The target is ribosomal protein YlxQ from Eubacteriales.

Target sequence: MVDSKISNLLGLAMRAGNIVSGEETCKKELKKSLYLVIVAEDASNNTKKVFSDKCSYYNVPLKFMGTKDALGHCIGKTSRATIGIKDKKLATVLLNCMNHIDICP

Starting nanobody, numbered sequentially along the chain: QVQLQESGGGLVQAGGSLRLSCAASGNIDYLKTYGWYRQAPGKERELVASITDDGITNYADSVKGRFTISRDNAKNTVYLQMNSLKPEDTAVYYCAAAATPYPSLSEQFRLTANYWGQGTQVTVSS

Predicted complex (target, then binder):
Amino acid sequence: MVDSKISNLLGLAMRAGNIVSGEETCKKELKKSLYLVIVAEDASNNTKKVFSDKCSYYNVPLKFMGTKDALGHCIGKTSRATIGIKDKKLATVLLNCMNHIDICP
Amino acid sequence: QVQLQESGGGLVQAGGSLRLSCAASGNIDYLKTYGWYRQAPGKERELVASITDDGITNYADSVKGRFTISRDNAKNTVYLQMNSLKPEDTAVYYCAAAATPYPSLSEQFRLTANYWGQGTQVTVSS
């Protein structure tokens, strides 16, 4: 499941126009406008590998979180394997939240 | 799935040495960076060492010269050699793995960690 604070932030970001979704769109936008990529934990290994390689090349943080259905739901869509964050301030807040959850007992 | 299993923790006297191991298993070919974090009682978890898939290492200032991170790709295992241990090194040590070598957007020494081990206790007595 996606933490409620993160889900709320993603919903607000989508309404503000700061989210792109879909594998091809995220790949296109990585070069110029993404500050964070989130890939569903149940995404294919090929998708995970592709985004690991590309995010490493473009120096964009990559996190795995949720399922395709959960990520889609957070942004008002059905199933989504990949979402990208276009706003640096939002990406920083999201990443800090995810890192806190990941480390916190 | 990805699993990280730490071992090698224990009780050691100040000045002594320990070697921690982290065995990675599962679907791990997309992981680019491994690191060791530690968390002392009442403190936040902090990154102490990291190593990338091409062998670049980084260390926290507090452990430079005393700790060495290494990896054995054939065994999918990451090691932390801890020498000249001090009581302030007492903590639970966690293995972490990340899909990118890029640190978090904050300028702090941190990984964008995707997976964590369960932790192993290291206790350094006076």

Both the structures and the changes in binding described here were predicted by a computational model, and none were measured.

## Design 1: Y102S

The first mutation, Y102S, replaced a large aromatic side chain in the nanobody's CDR3 loop with a small polar one. The starting design could not be placed reliably on the target, so Y102 had no known partners.

Predicted affinity was lower, and the placement remained uncertain. Serine offers much less surface than tyrosine, though no contact could be tied to the drop. The starting design remained the current lead.

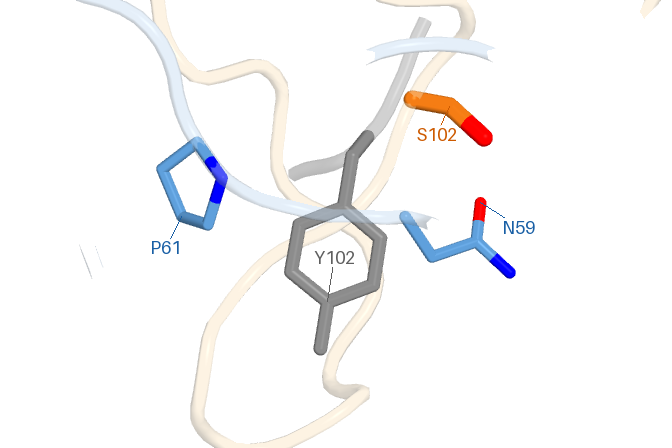
Y102S near target N59 and P61, with the old side chain in gray, the new one in orange and target residues in blue. In every panel, a dashed line is a polar contact in that particular model; the text goes by what most predictions agree on, which may be fewer bonds.

## Design 2: N114W

N114W put the bulkiest amino acid near the end of CDR3. What the original asparagine touched was unknown.

This design had lower predicted affinity than the current lead and no settled binding position. Tryptophan needs room and cannot reproduce the hydrogen bonding of a compact amide, either of which may have mattered.

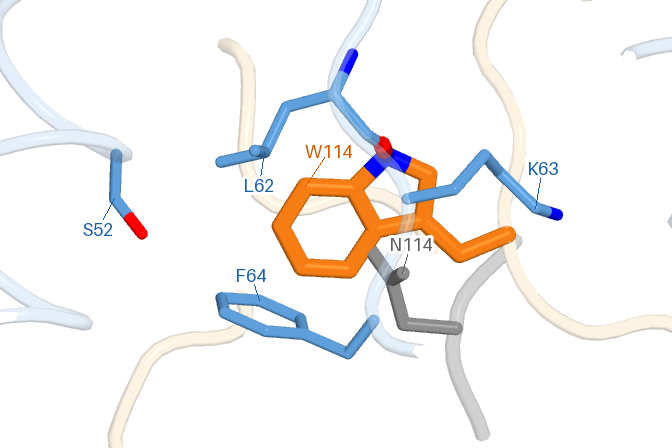
N114W with target S52, L62, K63 and F64.

## Design 3: N27L

In CDR1, N27L exchanged a polar residue with no established contacts for a hydrophobic one of similar size.

Predicted affinity was essentially unchanged. The model still could not say where the nanobody sat, and nothing suggested that leucine had found a nonpolar patch to cover. The mutation was not kept.

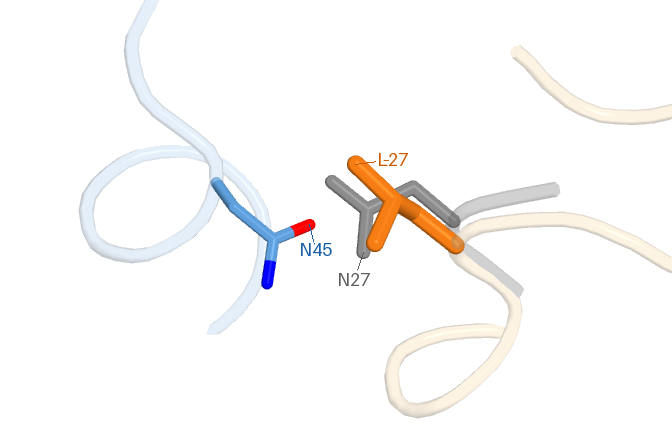
N27L beside target N45.

## Design 4: D53S

D53S removed a negative charge from the nanobody's CDR2, where the aspartate had no identifiable partner on the target.

The change made little difference to predicted affinity, and the complex stayed poorly defined. This charge did not appear to be either a major help or the main obstacle, and the current lead kept it.

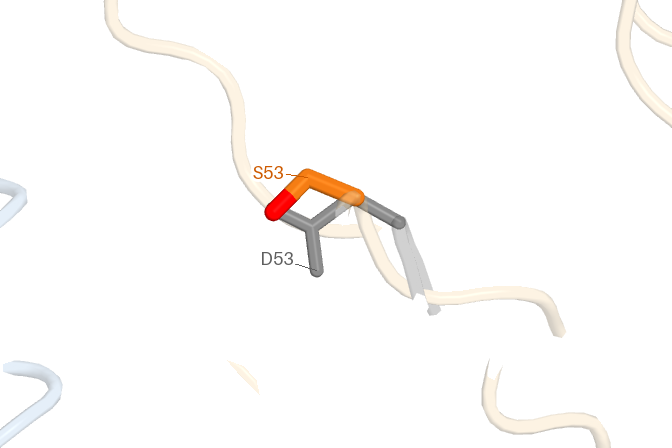
D53S, with no target residue close enough to be drawn.

## Design 5: N27I

N27I returned to the CDR1 asparagine, whose contacts were still unresolved. Isoleucine is hydrophobic like leucine, but branches closer to the backbone.

Once again, predicted affinity stayed about level, with no dependable binding geometry. Two differently shaped nonpolar residues had now given the same result, suggesting that added hydrophobicity here had little to offer.

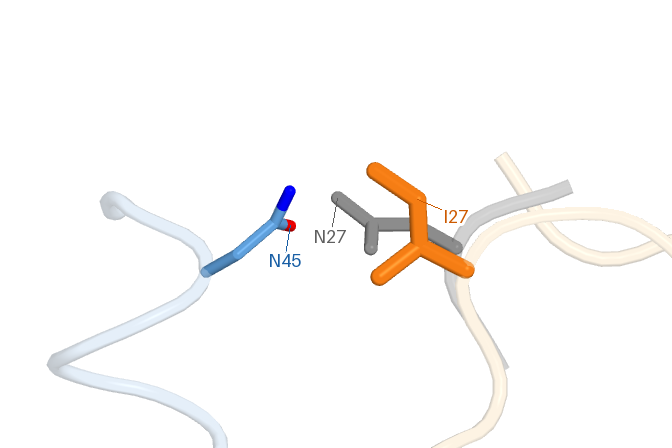
N27I beside target N45.

## Design 6: S104L

S104L swapped a small hydroxyl-bearing residue in the middle of CDR3 for a larger, greasy one. No target contacts could be assigned to the serine.

Predicted affinity came out lower, and none could be assigned to the leucine either. Serine often suits exposed turns, so the loop may have accommodated it more easily.

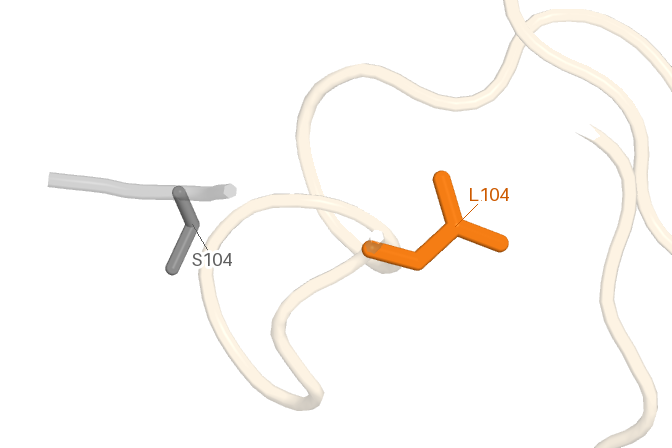
S104L, with the old binder overlaid on the new pose and no target residue close enough to be drawn.

## Design 7: Y30G

Y30G removed an entire side chain from CDR1. The tyrosine's position relative to the target was uncertain.

The result was lower predicted affinity, again without a trustworthy complex. Glycine gives up all of the ring's packing surface and makes the backbone more flexible, both plausible costs in a binding loop.

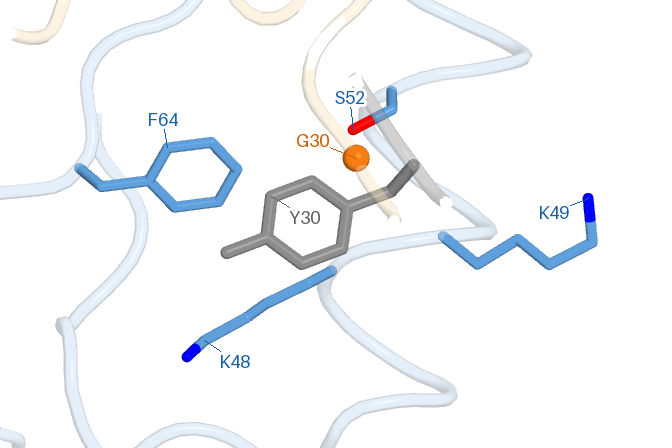
Y30G with target K48, K49, S52 and F64.

## Design 8: D29E

D29E lengthened an acidic CDR1 side chain by one carbon while preserving its charge. The aspartate had no known interaction with the target.

Predicted affinity hardly moved. The extra reach brought no identifiable salt bridge or clearer placement, and the starting design continued as the current lead.

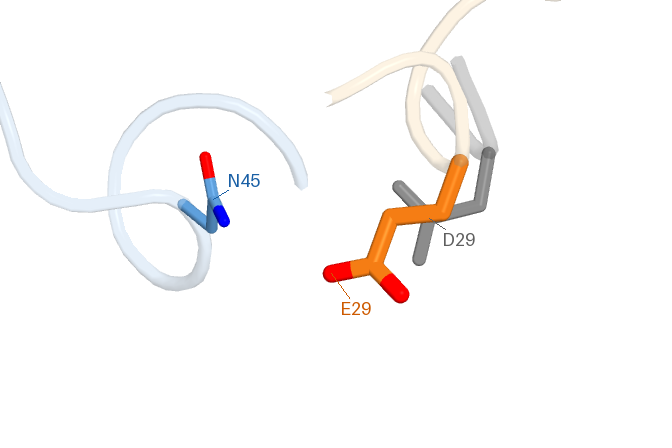
D29E near target N45.

## Design 9: K32T

K32T replaced a long, positively charged CDR1 residue with a short neutral one. Whether the lysine reached the target could not be determined.

With threonine, predicted affinity was lower and the docking stayed ambiguous. Losing the charge or the reach could have been responsible, but this mutation could not separate the two.

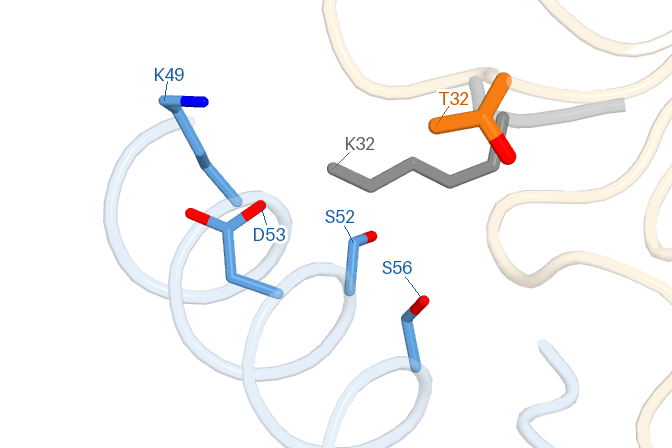
K32T with target K49, S52, D53 and S56.

## Design 10: T100E

T100E introduced a negative charge into the nanobody's CDR3, in place of a threonine whose partners were undefined.

Predicted affinity fell, and no clear interface emerged. Glutamate is longer than threonine, lacks its hydrogen-bond-donating hydroxyl and is costly to bury, so it may have been a poor match for a confined position.

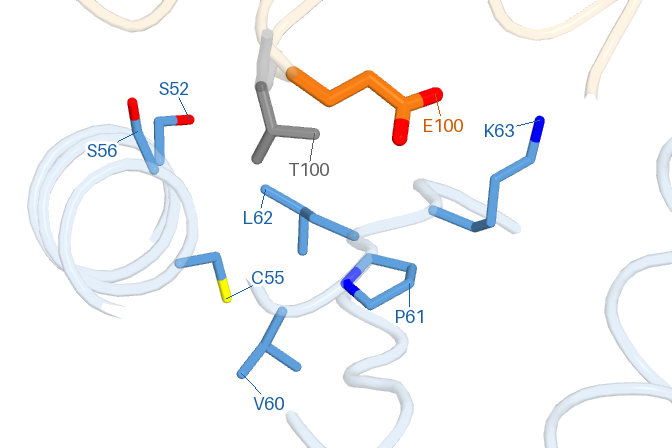
T100E with nearby target residues including S52, S56, P61 and L62.

## Design 11: Y102M

Y102M traded the CDR3 tyrosine, still without assigned contacts, for a flexible nonpolar chain.

The model predicted about the same affinity as for the current lead and remained unsure of the binding site. Since methionine was tolerated where serine was not, a sizeable, mostly nonpolar side chain may have mattered more than the ring itself. Tyrosine was retained.

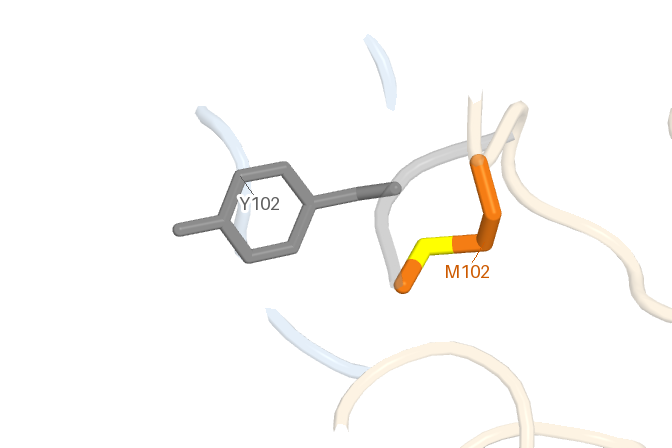
Y102M, with the old binder overlaid on the new pose and no target residue close enough to be drawn.

## Design 12: N27S

N27S made CDR1 position 27 smaller while keeping it polar. The asparagine's role at the interface remained unknown.

There was no appreciable change in predicted affinity, and the nanobody's orientation was still in doubt. Leucine, isoleucine and serine had all behaved much like asparagine, so the position seemed permissive in this background.

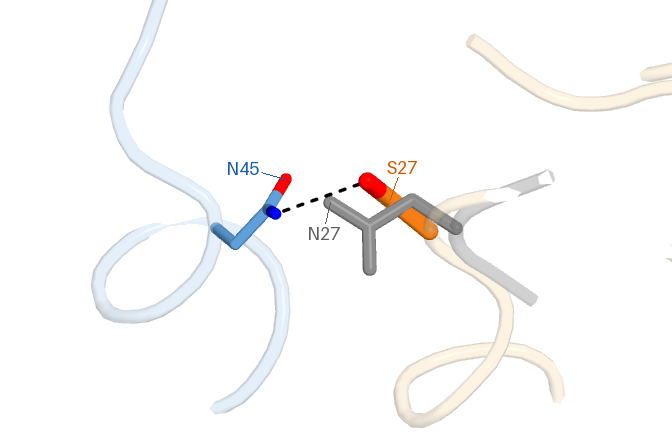
N27S beside target N45.

## Design 13: N114T

N114T replaced the amide near the end of CDR3 with a short, branched alcohol. Contacts for N114 had not been established.

Lower predicted affinity followed, with no reliable structure to explain it. Both a much larger residue and a small polar one had now fared worse, which pointed to a preference for asparagine's particular shape or hydrogen bonding.

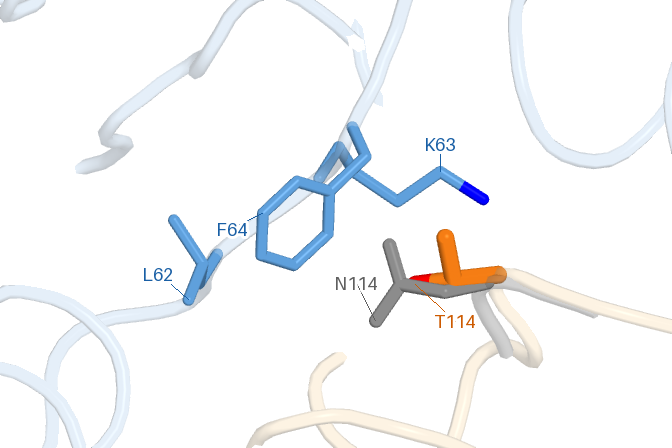
N114T with target L62, K63 and F64.

## Design 14: R110L

R110L turned a positively charged CDR3 residue into a hydrophobic one. The arginine could not be paired with any particular target residue.

Despite the sharp change in chemistry, predicted affinity held roughly steady. The complex remained unresolved, so this said little about what the position might do in a well-formed interface. Arginine stayed.

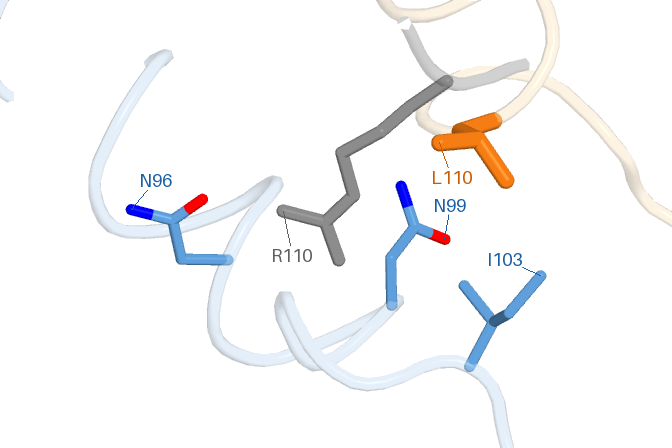
R110L with target N96, N99 and I103.

## Design 15: Y115R

At the end of CDR3, Y115R substituted a flexible, charged side chain for an aromatic ring with no confirmed target contacts.

This left predicted affinity lower and the binding mode unclear. The ring may have supplied packing, against the target or within the nanobody, that arginine could not replace.

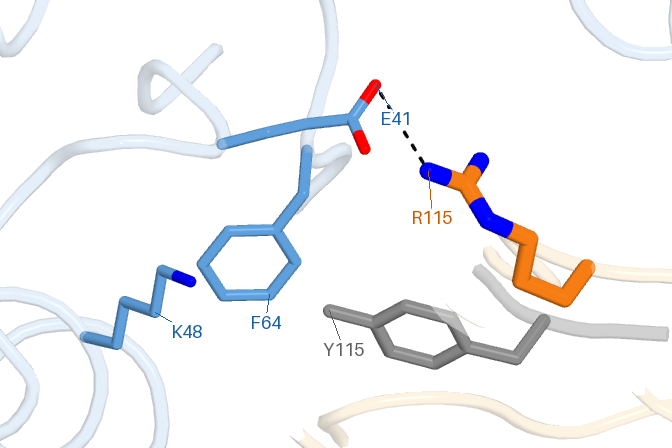
Y115R with target E41, K48 and F64.

## Design 16: Y30L

Y30L gave CDR1 position 30 a branched aliphatic side chain. The tyrosine's partners were still undetermined.

Predicted affinity was lower than the current lead's, and the model did not settle on a placement. Taken with glycine, this suggested that hydrophobic bulk alone was insufficient and that a flat ring might matter.

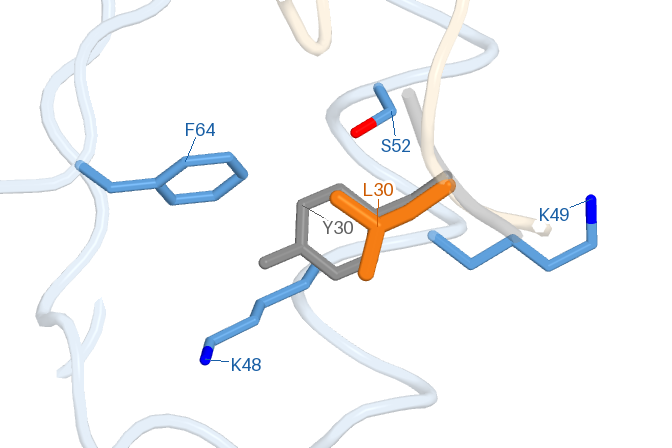
Y30L with target K48, K49, S52 and F64.

## Design 17: Y102R

Y102R kept a large side chain at this CDR3 position but made it positively charged. As before, the tyrosine had no dependable contacts.

The arginine variant had lower predicted affinity and an equally unresolved interface. Serine and arginine had both lost ground while methionine had not, consistent with a preference for uncharged, largely nonpolar bulk.

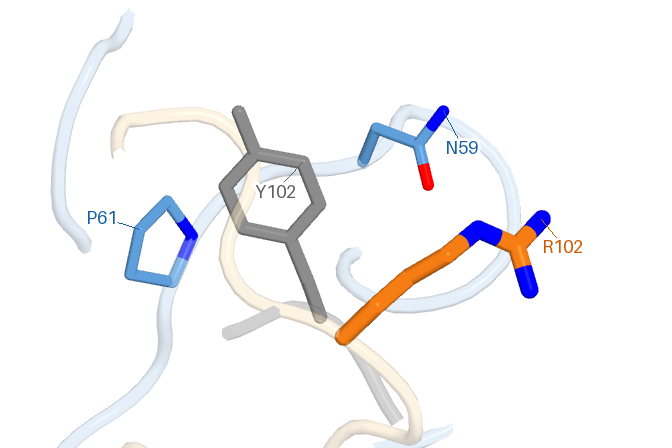
Y102R near target N59 and P61.

## Design 18: P101Y

P101Y replaced a rigid CDR3 proline with a large aromatic residue. What the proline touched, if anything, was unknown.

Predicted affinity was far higher, and for the first time the nanobody had a well-defined place on the target. Y101 packed against S56 in a target helix and also hydrogen-bonded to that serine through its own backbone.

Proline restricts backbone geometry and has no amide hydrogen to donate. Replacing it may have let CDR3 adopt a shape that fitted the target, while the tyrosine added packing surface. With only one substitution tried here, the benefit of losing proline could not be separated from that of gaining tyrosine. This design became the current lead.

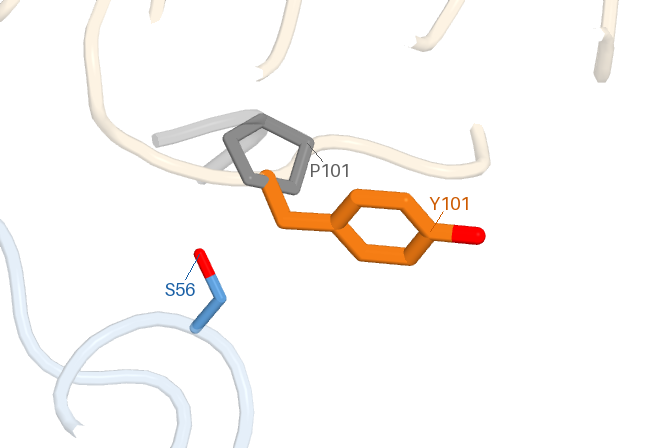
P101Y with target S56.

## Design 19: Y30F

Y30F, made on top of P101Y, removed the hydroxyl from the CDR1 tyrosine. In the current lead, Y30 packed against target K48, K49 and F64, and its backbone hydrogen-bonded to target S52.

Predicted affinity was higher again. F30 kept the backbone hydrogen bond and the packing against K48 and F64, but lost the contact with K49. Elsewhere, the nanobody's Y115 gained a contact with target F64.

The target's phenylalanine ring and the hydrocarbon stem of its lysine make suitable neighbors for a nonpolar ring. Dropping the hydroxyl may have eased burial or allowed a small shift that brought Y115 into contact. A preference for a ring also fitted the glycine and leucine results, although those came from the starting background. The mutation was kept.

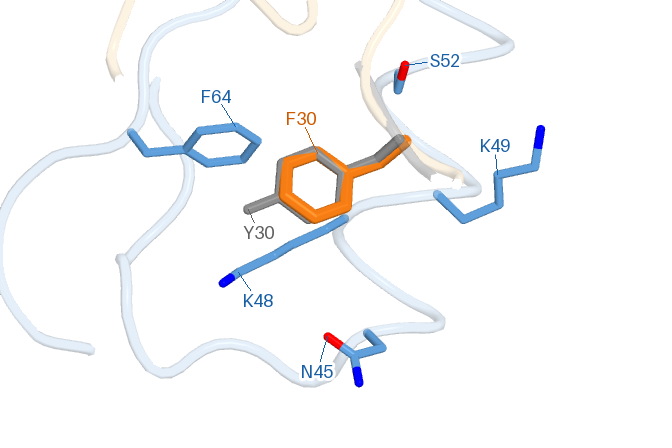
Y30F with target N45, K48, K49, S52 and F64.

## The resulting nanobody

The best design overall was Y30F+P101Y, with far higher predicted affinity than the start and a confidently modelled interface.

Final sequence: QVQLQESGGGLVQAGGSLRLSCAASGNIDFLKTYGWYRQAPGKERELVASITDDGITNYADSVKGRFTISRDNAKNTVYLQMNSLKPEDTAVYYCAAAATYYPSLSEQFRLTANYWGQGTQVTVSS

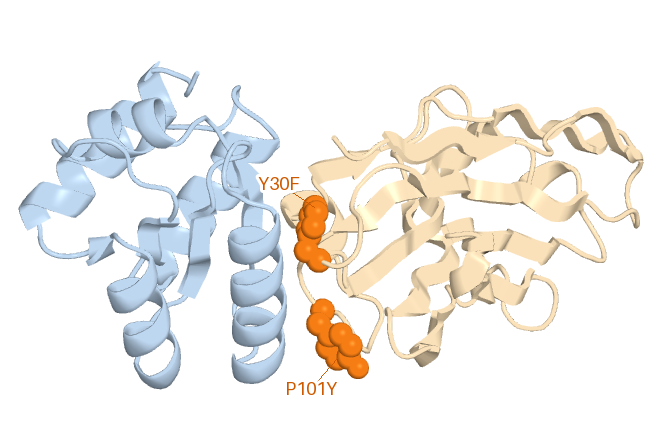
The final complex, with the target in pale blue, the nanobody in pale orange and the mutated side chains F30 and Y101 as orange spheres.

## What this target wants from a binder

The predictions favor a binder that covers both the target's helical face from N45 to S56 and its strand from L62 to F64. Target F64 was a shared packing partner for nanobody F30, A99, N114 and Y115. The favored choices around it were aromatic rings at 30 and 115, with phenylalanine preferred over tyrosine at 30.

Along the strand, the modelled interface relied on compact polar side chains and backbone hydrogen bonds. Nanobody T100 bonded to the backbone of target L62, and N114 to that of F64, which may explain why substitutions at both positions fared poorly. The backbone of nanobody L111 bonded to target K63.

On the helix, the predictions favor tyrosine over proline at nanobody position 101, against target S56, and lysine over threonine at 32. K32 formed a salt bridge with target D53, although it also lay near the like-charged K49. Target S52 hydrogen-bonded to the backbones of nanobody F30 and A99.

Other contacts looked less demanding. Nanobody N27 touched target N45 and R110 hydrogen-bonded to target H100, yet both had tolerated replacement. Those comparisons, like all the others before P101Y, involved uncertain complexes and are tentative guides.

With that caveat, the predictions argue against glycine or leucine at nanobody position 30, glutamate at 100, serine or arginine at 102, leucine at 104, tryptophan or threonine at 114, and arginine at 115. They most clearly favor tyrosine at 101 together with phenylalanine at 30, with the polar contacts to the target's strand left intact.